# A nanobody against a phasin domain, edit by edit

The target was a phasin domain-containing protein from Rhodospirillales.

Target sequence: MSDTEVLTPLEEAAFPFLQHAVLLDQARGALAILDKALIQNADLWLRLSEHAALNGAEITGEVMDFINRTATFTAKVAKSLQGEVDNDLIDKLIALNFNMSEAILKGGSPVSG

Starting nanobody (VHH) sequence: EVQLVESGGGVVQPGGSLRLSCAASGFTSRFIIMYWYRQAAGIERELIASIVMNRFPDYVDSVKGRFTISRDNSENTMYLQMNSLRAEDTGLYYCAAKTYSLGSPAKEYWGQGTLVTVSS

Co-folded model of the target and the binder:
């Protein structure tokens, strides 16, 4: 399917966050994969944080702070759930991933709430 | 209130095409995943296609290359173009949506379904 549609650079950057939002939503109904989904999403945010640090001149301090706080939050959630479902935390993770994807597609900063 | 209304179902010969529509209204969230499901008689409802934020469609293997999902932002309508239809595609087709917002549980919405019959 990707061979017939060429994603723009912004769409390629946004896509992993959308994929992870969907994966996290599906994982709440399939507990066997929940821990893995949480760890993979935490890794996505960690990698974003590392990339942002290397390219800090292109990123505002507010955006950098949001990325770092979110990377810390996702890592903490992945460590603390231990195979239990907390739908409120999963909902927050899903929304954070969607918010990041929207911000990338618009070329602006993620709105933190 | 959110409403999803399907249309476009009918009877078609094998190899034929149909285009289903899902008219959506009442969304208050920008973070939406929309879905097409189908249910054949005596079988559990199955996901066949999804679209995230009107941009990223995905399909199960059995319909890849034959079905195309799209969404019209101006009319808030999702479509399913079904080509090369087979008897095993017969079933009740449902439109569904999930919405997400910070600080609230995800919400799920379903339409009533539209019947597709592939028969000679």
């Amino acid at each position: 399917m990707s061979d017939t549609e060429v994603l723009t650079p912004l769409e390629e950057a946004a896509f992993p966050f959308l994929q992870h939002a969907v994966l996290l939503d599906q994982a709440r109904g399939a507990l066997a994969i929940l821990d893995k989904a949480l760890i993979q999403n935490a890794d996505l945010w960690l990698r974003l944080s590392e990339h942002a640090a290397l390219n800090g001149a292109e990123i505002t301090g507010e955006v950098m702070d949001f990325i770092n706080r979110t990377a810390t939050f996702t890592a903490k959630v992945a460590k603390s759930l231990q195979g239990e479902v907390d739908n409120d935390l999963i909902d927050k993770l899903i929304a954070l991933n969607f918010n990041m994807s929207e911000a990338i597609l618009k070329g602006g900063s993620p709105v933190s709430g | 209130e959110v409403q999803l209304v399907e249309s476009g179902g009918g009877v078609v010969q094998p190899g034929g095409s149909l285009r289903l529509s899902c008219a959506a209204s009442g969304f208050t969230s920008r973070f939406i995943i929309m879905y097409w499901y189908r249910q054949a008689a005596g079988i559990e409802r199955e996901l066949i296609a999804s679209i995230v934020m009107n941009r990223f469609p995905d399909y199960v293997d059995s319909v890849k290359g034959r079905f195309t999902i799209s969404r019209d932002n101006s009319e808030n309508t999702m479509y399913l173009q079904m080509n090369s239809l087979r008897a095993e595609d017969t079933g009740l087709y449902y439109c569904a949506a999930k919405t997400y917002s910070l600080g609230s549980p995800a919400k799920e919405y379903w339409g009533q379904g539209t019947l597709v019959t592939v028969s000679s």

The site lay mainly on the target's helices, where nonpolar Phe15, Leu18, Val22, Ile94, Ala95 and Phe98 were accompanied by polar Gln26 and Asn99 and acidic Asp25, Asp91 and Glu102. Residues are numbered sequentially along each chain, not by an antibody scheme.

All structures here were predicted, and every verdict on binding was computed from them rather than measured. Each step made one edit to the parent sequence, meaning the best design so far, and only improvements were carried forward.

## 1. L102V

Leu102, in the binder's CDR3, rested against target Ala95 and was shortened to valine. The binder with L102V was predicted to bind about as avidly as the parent sequence. Valine still met target Ala95 and also touched Lys92, suggesting that either aliphatic side chain could cover this patch. Leucine stayed.

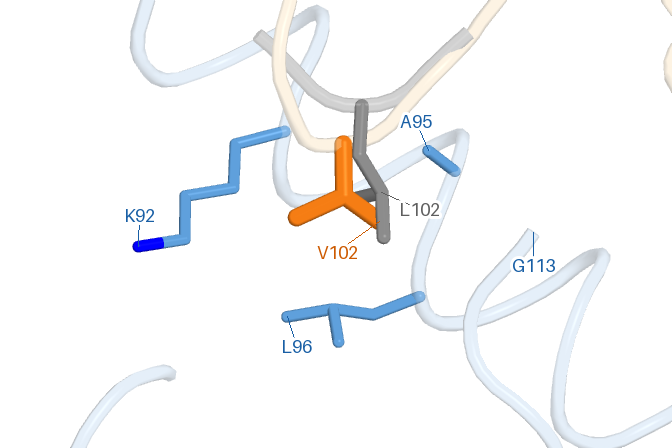
L102V, with the old side chain in gray, the new one in orange, and target Lys92, Ala95, Leu96 and Gly113 in blue. Each close-up shows one of several predicted models, with close polar atoms joined by dashes; the text counts only contacts that most of the models share.

## 2. K98Y

Tyrosine replaced the binder's Lys98, a CDR3 residue that formed a salt bridge with target Asp25. In the K98Y variant, the modelled interaction was weakened. The binder could not be placed reliably, so the cause is uncertain, although exchanging a flexible cation for a bulky neutral ring would have removed the charge pairing.

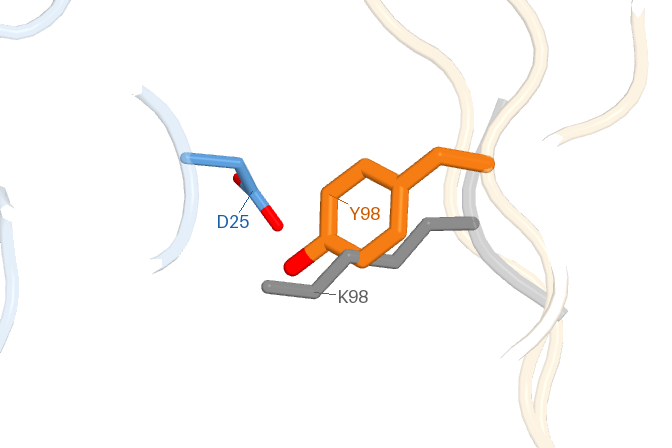
K98Y, shown with target Asp25.

## 3. F31R

Phe31 in CDR1, which lay against target Phe98, Asn99 and Glu102, became arginine. In the predictions, F31R appeared to boost binding, and it entered the parent sequence.

Arginine kept all three neighbors while adding a hydrogen bond to target Asn99 and a salt bridge with Glu102. Its aliphatic stem probably took over the ring's packing as its charged tip satisfied the polar groups. Elsewhere, binder Leu47 reached target Gln26, binder Tyr100 traded packing on target Asp25 for Ala95, and binder Ala106 lost a backbone hydrogen bond to target Asp91.

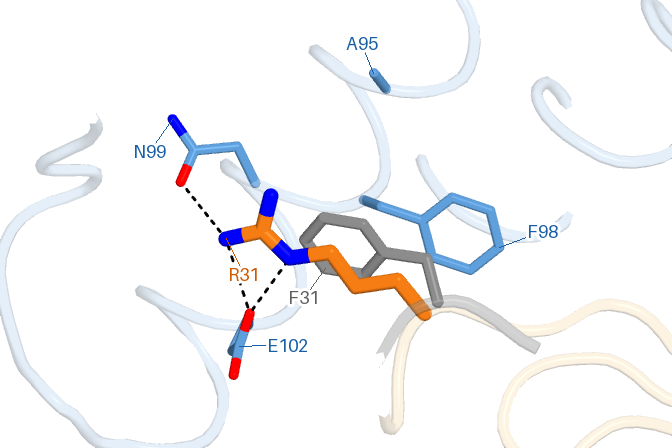
F31R, shown with target Ala95, Phe98, Asn99 and Glu102.

## 4. S50T

Ser50 in CDR2 only grazed target Val22, and threonine added a methyl group to it. With S50T, the binder was predicted to grip the target less well. Threonine merely brushed target Val22 and Gln26, while packing was lost between binder Arg31 and target Asn99 and between binder Leu47 and target Gln26. The branched side chain may have disturbed the surrounding fit.

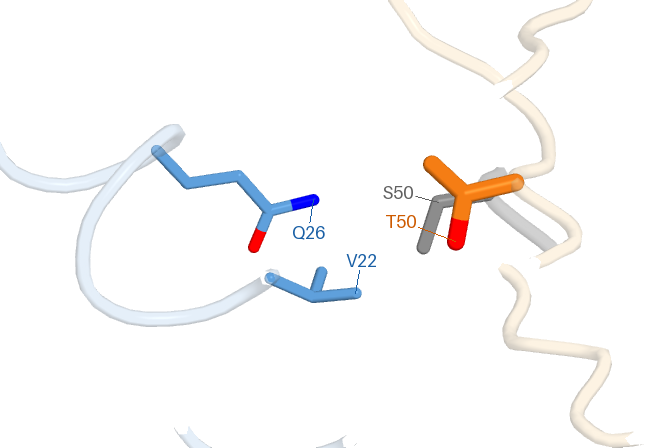
S50T, shown with target Val22 and Gln26.

## 5. P57T

Pro57 in CDR2 had no lasting contact with the target. When threonine was introduced there, the prediction was looser binding. Threonine found no partner either, but the binder shifted: its Val52 and Met53 left target Phe98, and its Arg55 met target Leu7. Proline restricts the backbone, so it may have helped by holding the loop in shape.

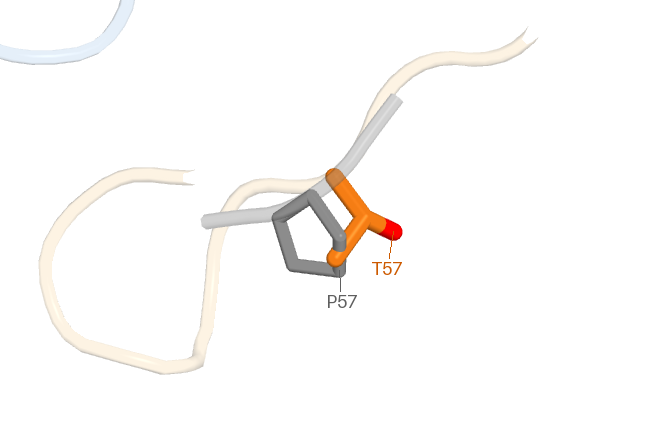
P57T, with the old binder laid onto the new pose and no target residue near enough to draw.

## 6. M53Y

Met53 in CDR2, lying against target Leu18 and Phe98, was exchanged for tyrosine. The M53Y binder was expected to bind about as avidly as the parent sequence, so methionine remained. Tyrosine kept both contacts, reached target Leu105 and hydrogen-bonded to Ser101. The contacts do not explain why these additions brought no gain.

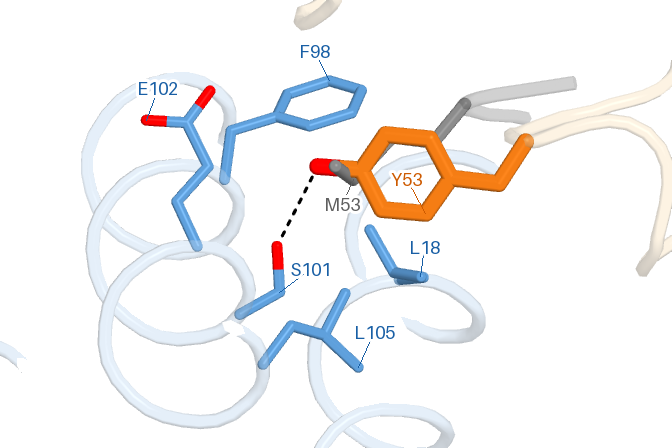
M53Y, shown with target Leu18, Phe98, Ser101, Glu102 and Leu105.

## 7. R55V

Valine replaced Arg55 in CDR2, which formed salt bridges with target Glu5 and Glu11. In the R55V variant, the computed interaction was weakened. Valine made no persistent contact and the binder moved, its Lys98 and Tyr100 engaging target Asp91 while some packing on target Val22, Gln26 and Asn99 disappeared. The long cationic side chain had probably tethered this edge of the interface.

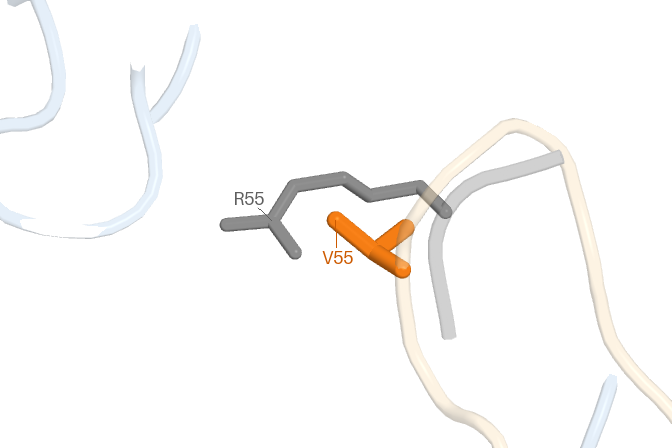
R55V, with the old binder superposed on the new pose and no target residue within drawing range.

## 8. F56V

Phe56 in CDR2 covered target Leu7, Phe15 and Leu18 before it was changed to valine. In the models, F56V appeared to compromise binding. Valine held none of those contacts, and the pose shifted. Although also nonpolar, it was probably too small to span the patch that the ring had covered.

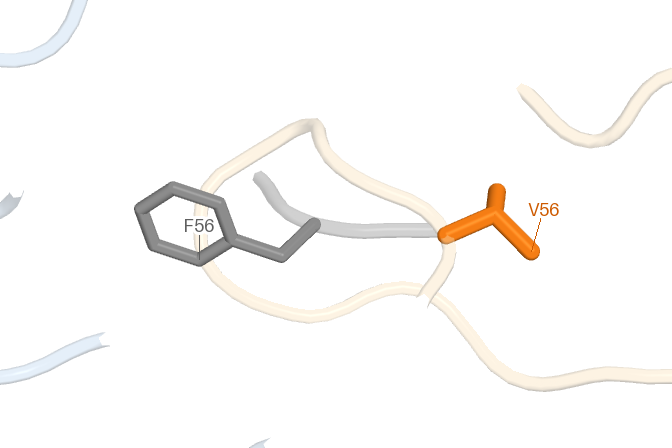
F56V, with the old binder laid onto the new pose and no target residue close enough to show.

## 9. Y35D

Tyr35 in CDR1, which hydrogen-bonded to target Asp25 and leaned on Gln26, became aspartate. With Y35D, the binder's predicted grip was worse. The new carboxylate sat near that of target Asp25, and a new hydrogen bond from binder Ser50 to target Gln26 did not make up for the change. Losing tyrosine's reach and hydrogen bond was the likely cost, perhaps compounded by charge repulsion.

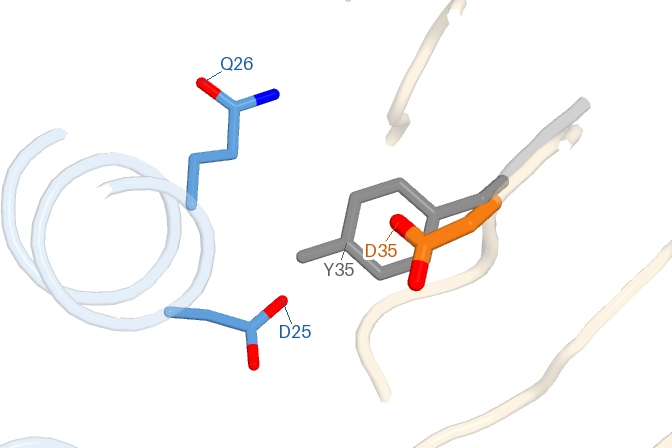
Y35D, shown with target Asp25 and Gln26.

## 10. D58Y

Asp58 in CDR2 had no regular partner on the target. Introducing tyrosine gave far tighter predicted binding, and D58Y joined F31R in the parent sequence.

The ring settled against target Gln26. Binder Arg31 also gained packing and a hydrogen bond at the backbone of target Gly113, and binder Arg55 met target Phe15, although some contacts lapsed, including that of binder Leu47 with target Gln26. Aromatic rings pack well against amides, and removing a negative charge may also have suited this acidic site.

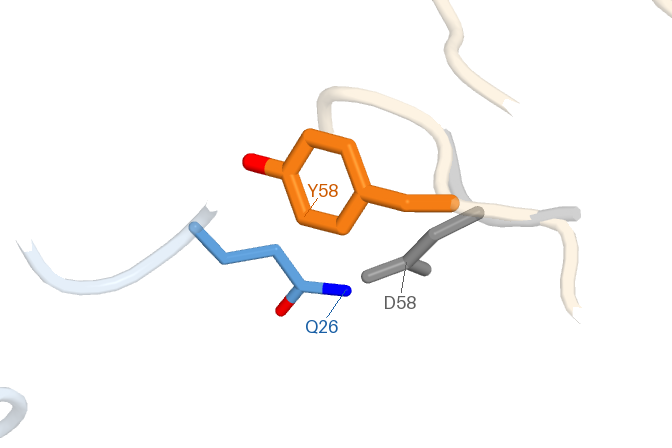
D58Y, shown with target Gln26 and with the old binder laid onto the new pose.

## 11. R31Y

Binder Arg31 now touched target Phe98, hydrogen-bonded to Asn99 and Gly113, and paired with Glu102. In the variant carrying tyrosine instead, the modelled interaction was weakened. Tyrosine packed on target Phe98 and hydrogen-bonded to Asn99 and Glu102 but missed Gly113, while binder Arg30 took up a salt bridge with target Glu102. Since arginine outranked both phenylalanine and tyrosine, charge and reach at position 31 probably mattered more than aromatic surface.

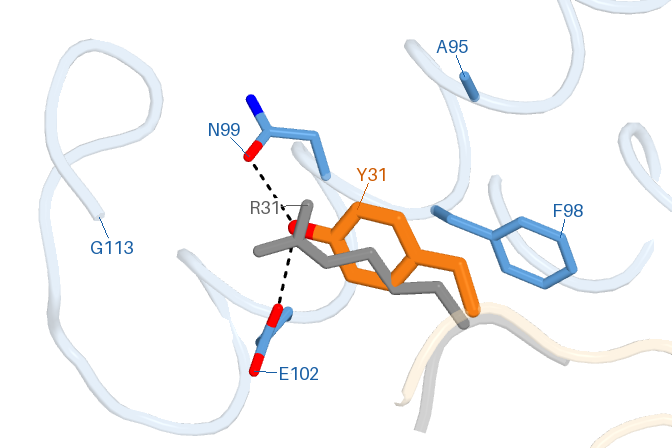
R31Y, shown with target Ala95, Phe98, Asn99, Glu102 and Gly113.

## 12. I33W

Ile33 in CDR1, in contact with target Asp25 and Phe98, was enlarged to tryptophan. The I33W binder was predicted to bind far less avidly than the parent sequence. No trustworthy arrangement of the complex emerged, so new contacts could not be assigned. The indole may have been too large for this central position.

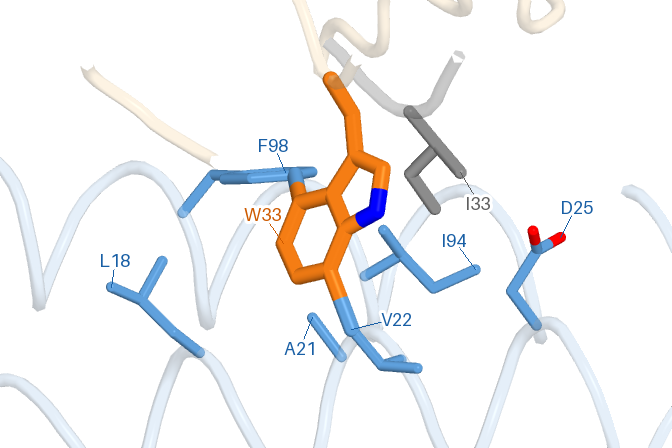
I33W, shown with target Leu18, Ala21, Val22, Asp25, Ile94 and Phe98.

## 13. A106P

Proline replaced Ala106 in CDR3, which touched target Asp91. By the computed ranking, A106P appeared to boost binding, and it was carried forward. Proline kept the same contact, and binder Tyr100 gained a hydrogen bond to target Asp91. A stiffer loop may have held that tyrosine in a better position.

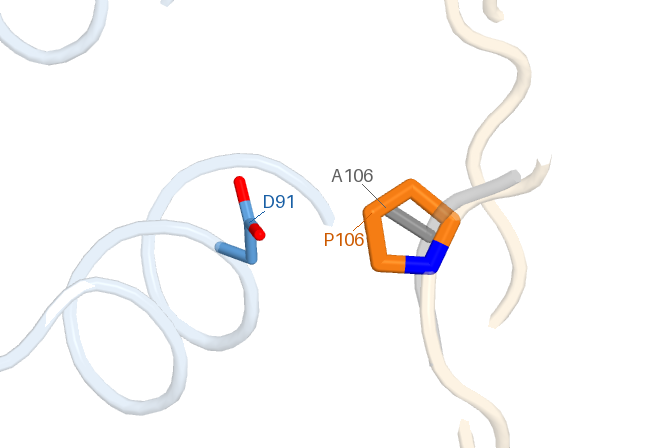
A106P, shown with target Asp91.

## 14. G103F

Gly103 in CDR3, which made no consistent contact, became phenylalanine. With G103F, the binder was expected to grip the target about as well as before, and glycine stayed. The ring reached target Gly113, but covering a probably mobile chain end may have offered little.

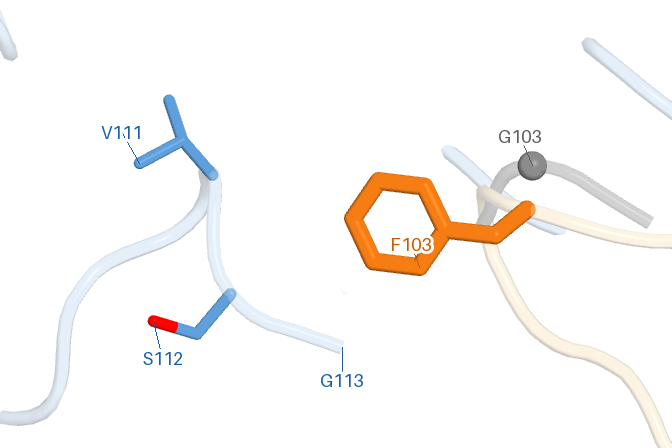
G103F, shown with target Val111, Ser112 and Gly113.

## 15. Y35T

Binder Tyr35 now both packed against target Asp25 and hydrogen-bonded to it. Introducing threonine gave far looser predicted binding. Threonine did not engage the target, and binder Tyr100 lost its hydrogen bond to target Asp91, though binder Lys98 gained a salt bridge with target Asp25. A hydroxyl on so short a side chain apparently could not bridge the gap.

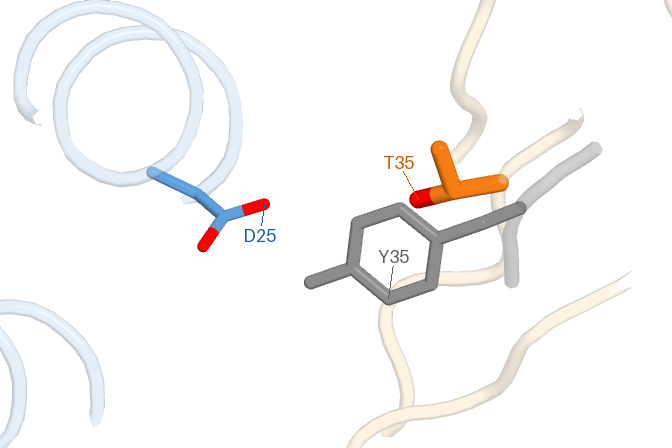
Y35T, shown with target Asp25.

## 16. Y35N

The same binder Tyr35, partner of target Asp25, was changed to asparagine. In the Y35N variant, the predicted interaction was greatly weakened. Asparagine only skimmed target Asp25, and contacts rearranged elsewhere, with binder Arg31 losing its hydrogen bond to target Gly113. Because neutral and acidic replacements all fared worse, tyrosine's combination of length, ring and hydroxyl was probably what counted.

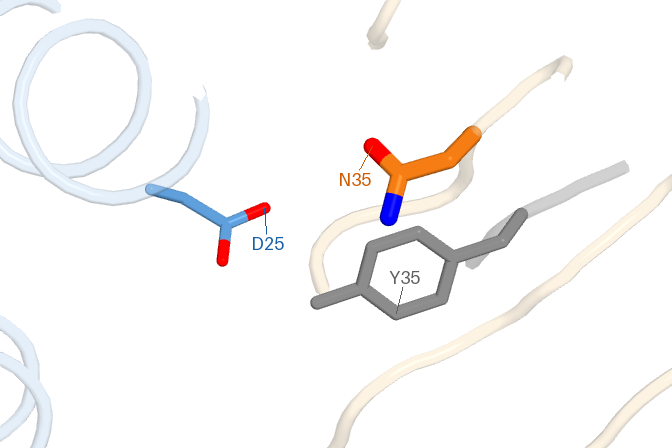
Y35N, shown with target Asp25.

## The best design and what the target wants

The best design carried F31R, D58Y and A106P. It ranked far above the start, and its interface was predicted with confidence.

Final sequence: EVQLVESGGGVVQPGGSLRLSCAASGFTSRRIIMYWYRQAAGIERELIASIVMNRFPYYVDSVKGRFTISRDNSENTMYLQMNSLRAEDTGLYYCAAKTYSLGSPPKEYWGQGTLVTVSS

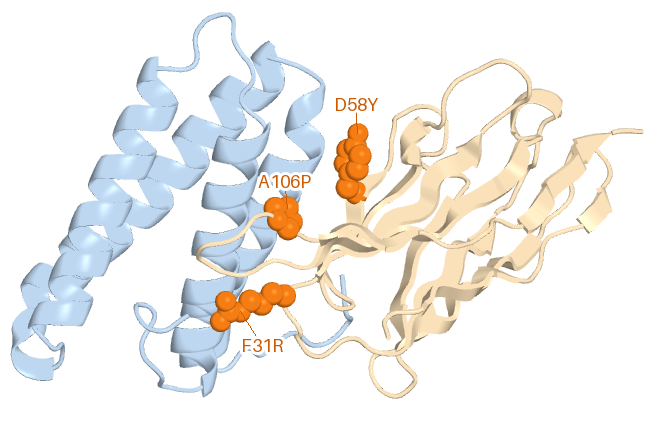
The final complex, with the target in pale blue, the binder in pale orange, and side chains that differ from the start as orange spheres.

The predictions favored a binder that covered the target's nonpolar surface and reached its acidic groups with long side chains. For the covering, binder Val52, Met53 and Phe56 gathered around target Leu18, binder Ile33 and Tyr100 lay on target Phe98, and binder Tyr58 added a ring against target Gln26. For the acids, the preferred partners were binder Arg31 at target Glu102 and binder Tyr35 at target Asp25, with binder Tyr100 also bonding to target Asp91. Arginine was preferred to valine at binder position 55, and proline was favored at 57 and 106, probably for loop shape.

Binder positions 53, 102 and 103 tolerated the edits tried without benefiting. The predictions argued against shorter side chains at 35, 55 and 56, aromatic replacements at 31, 33 and 98, and threonine at 50 or 57.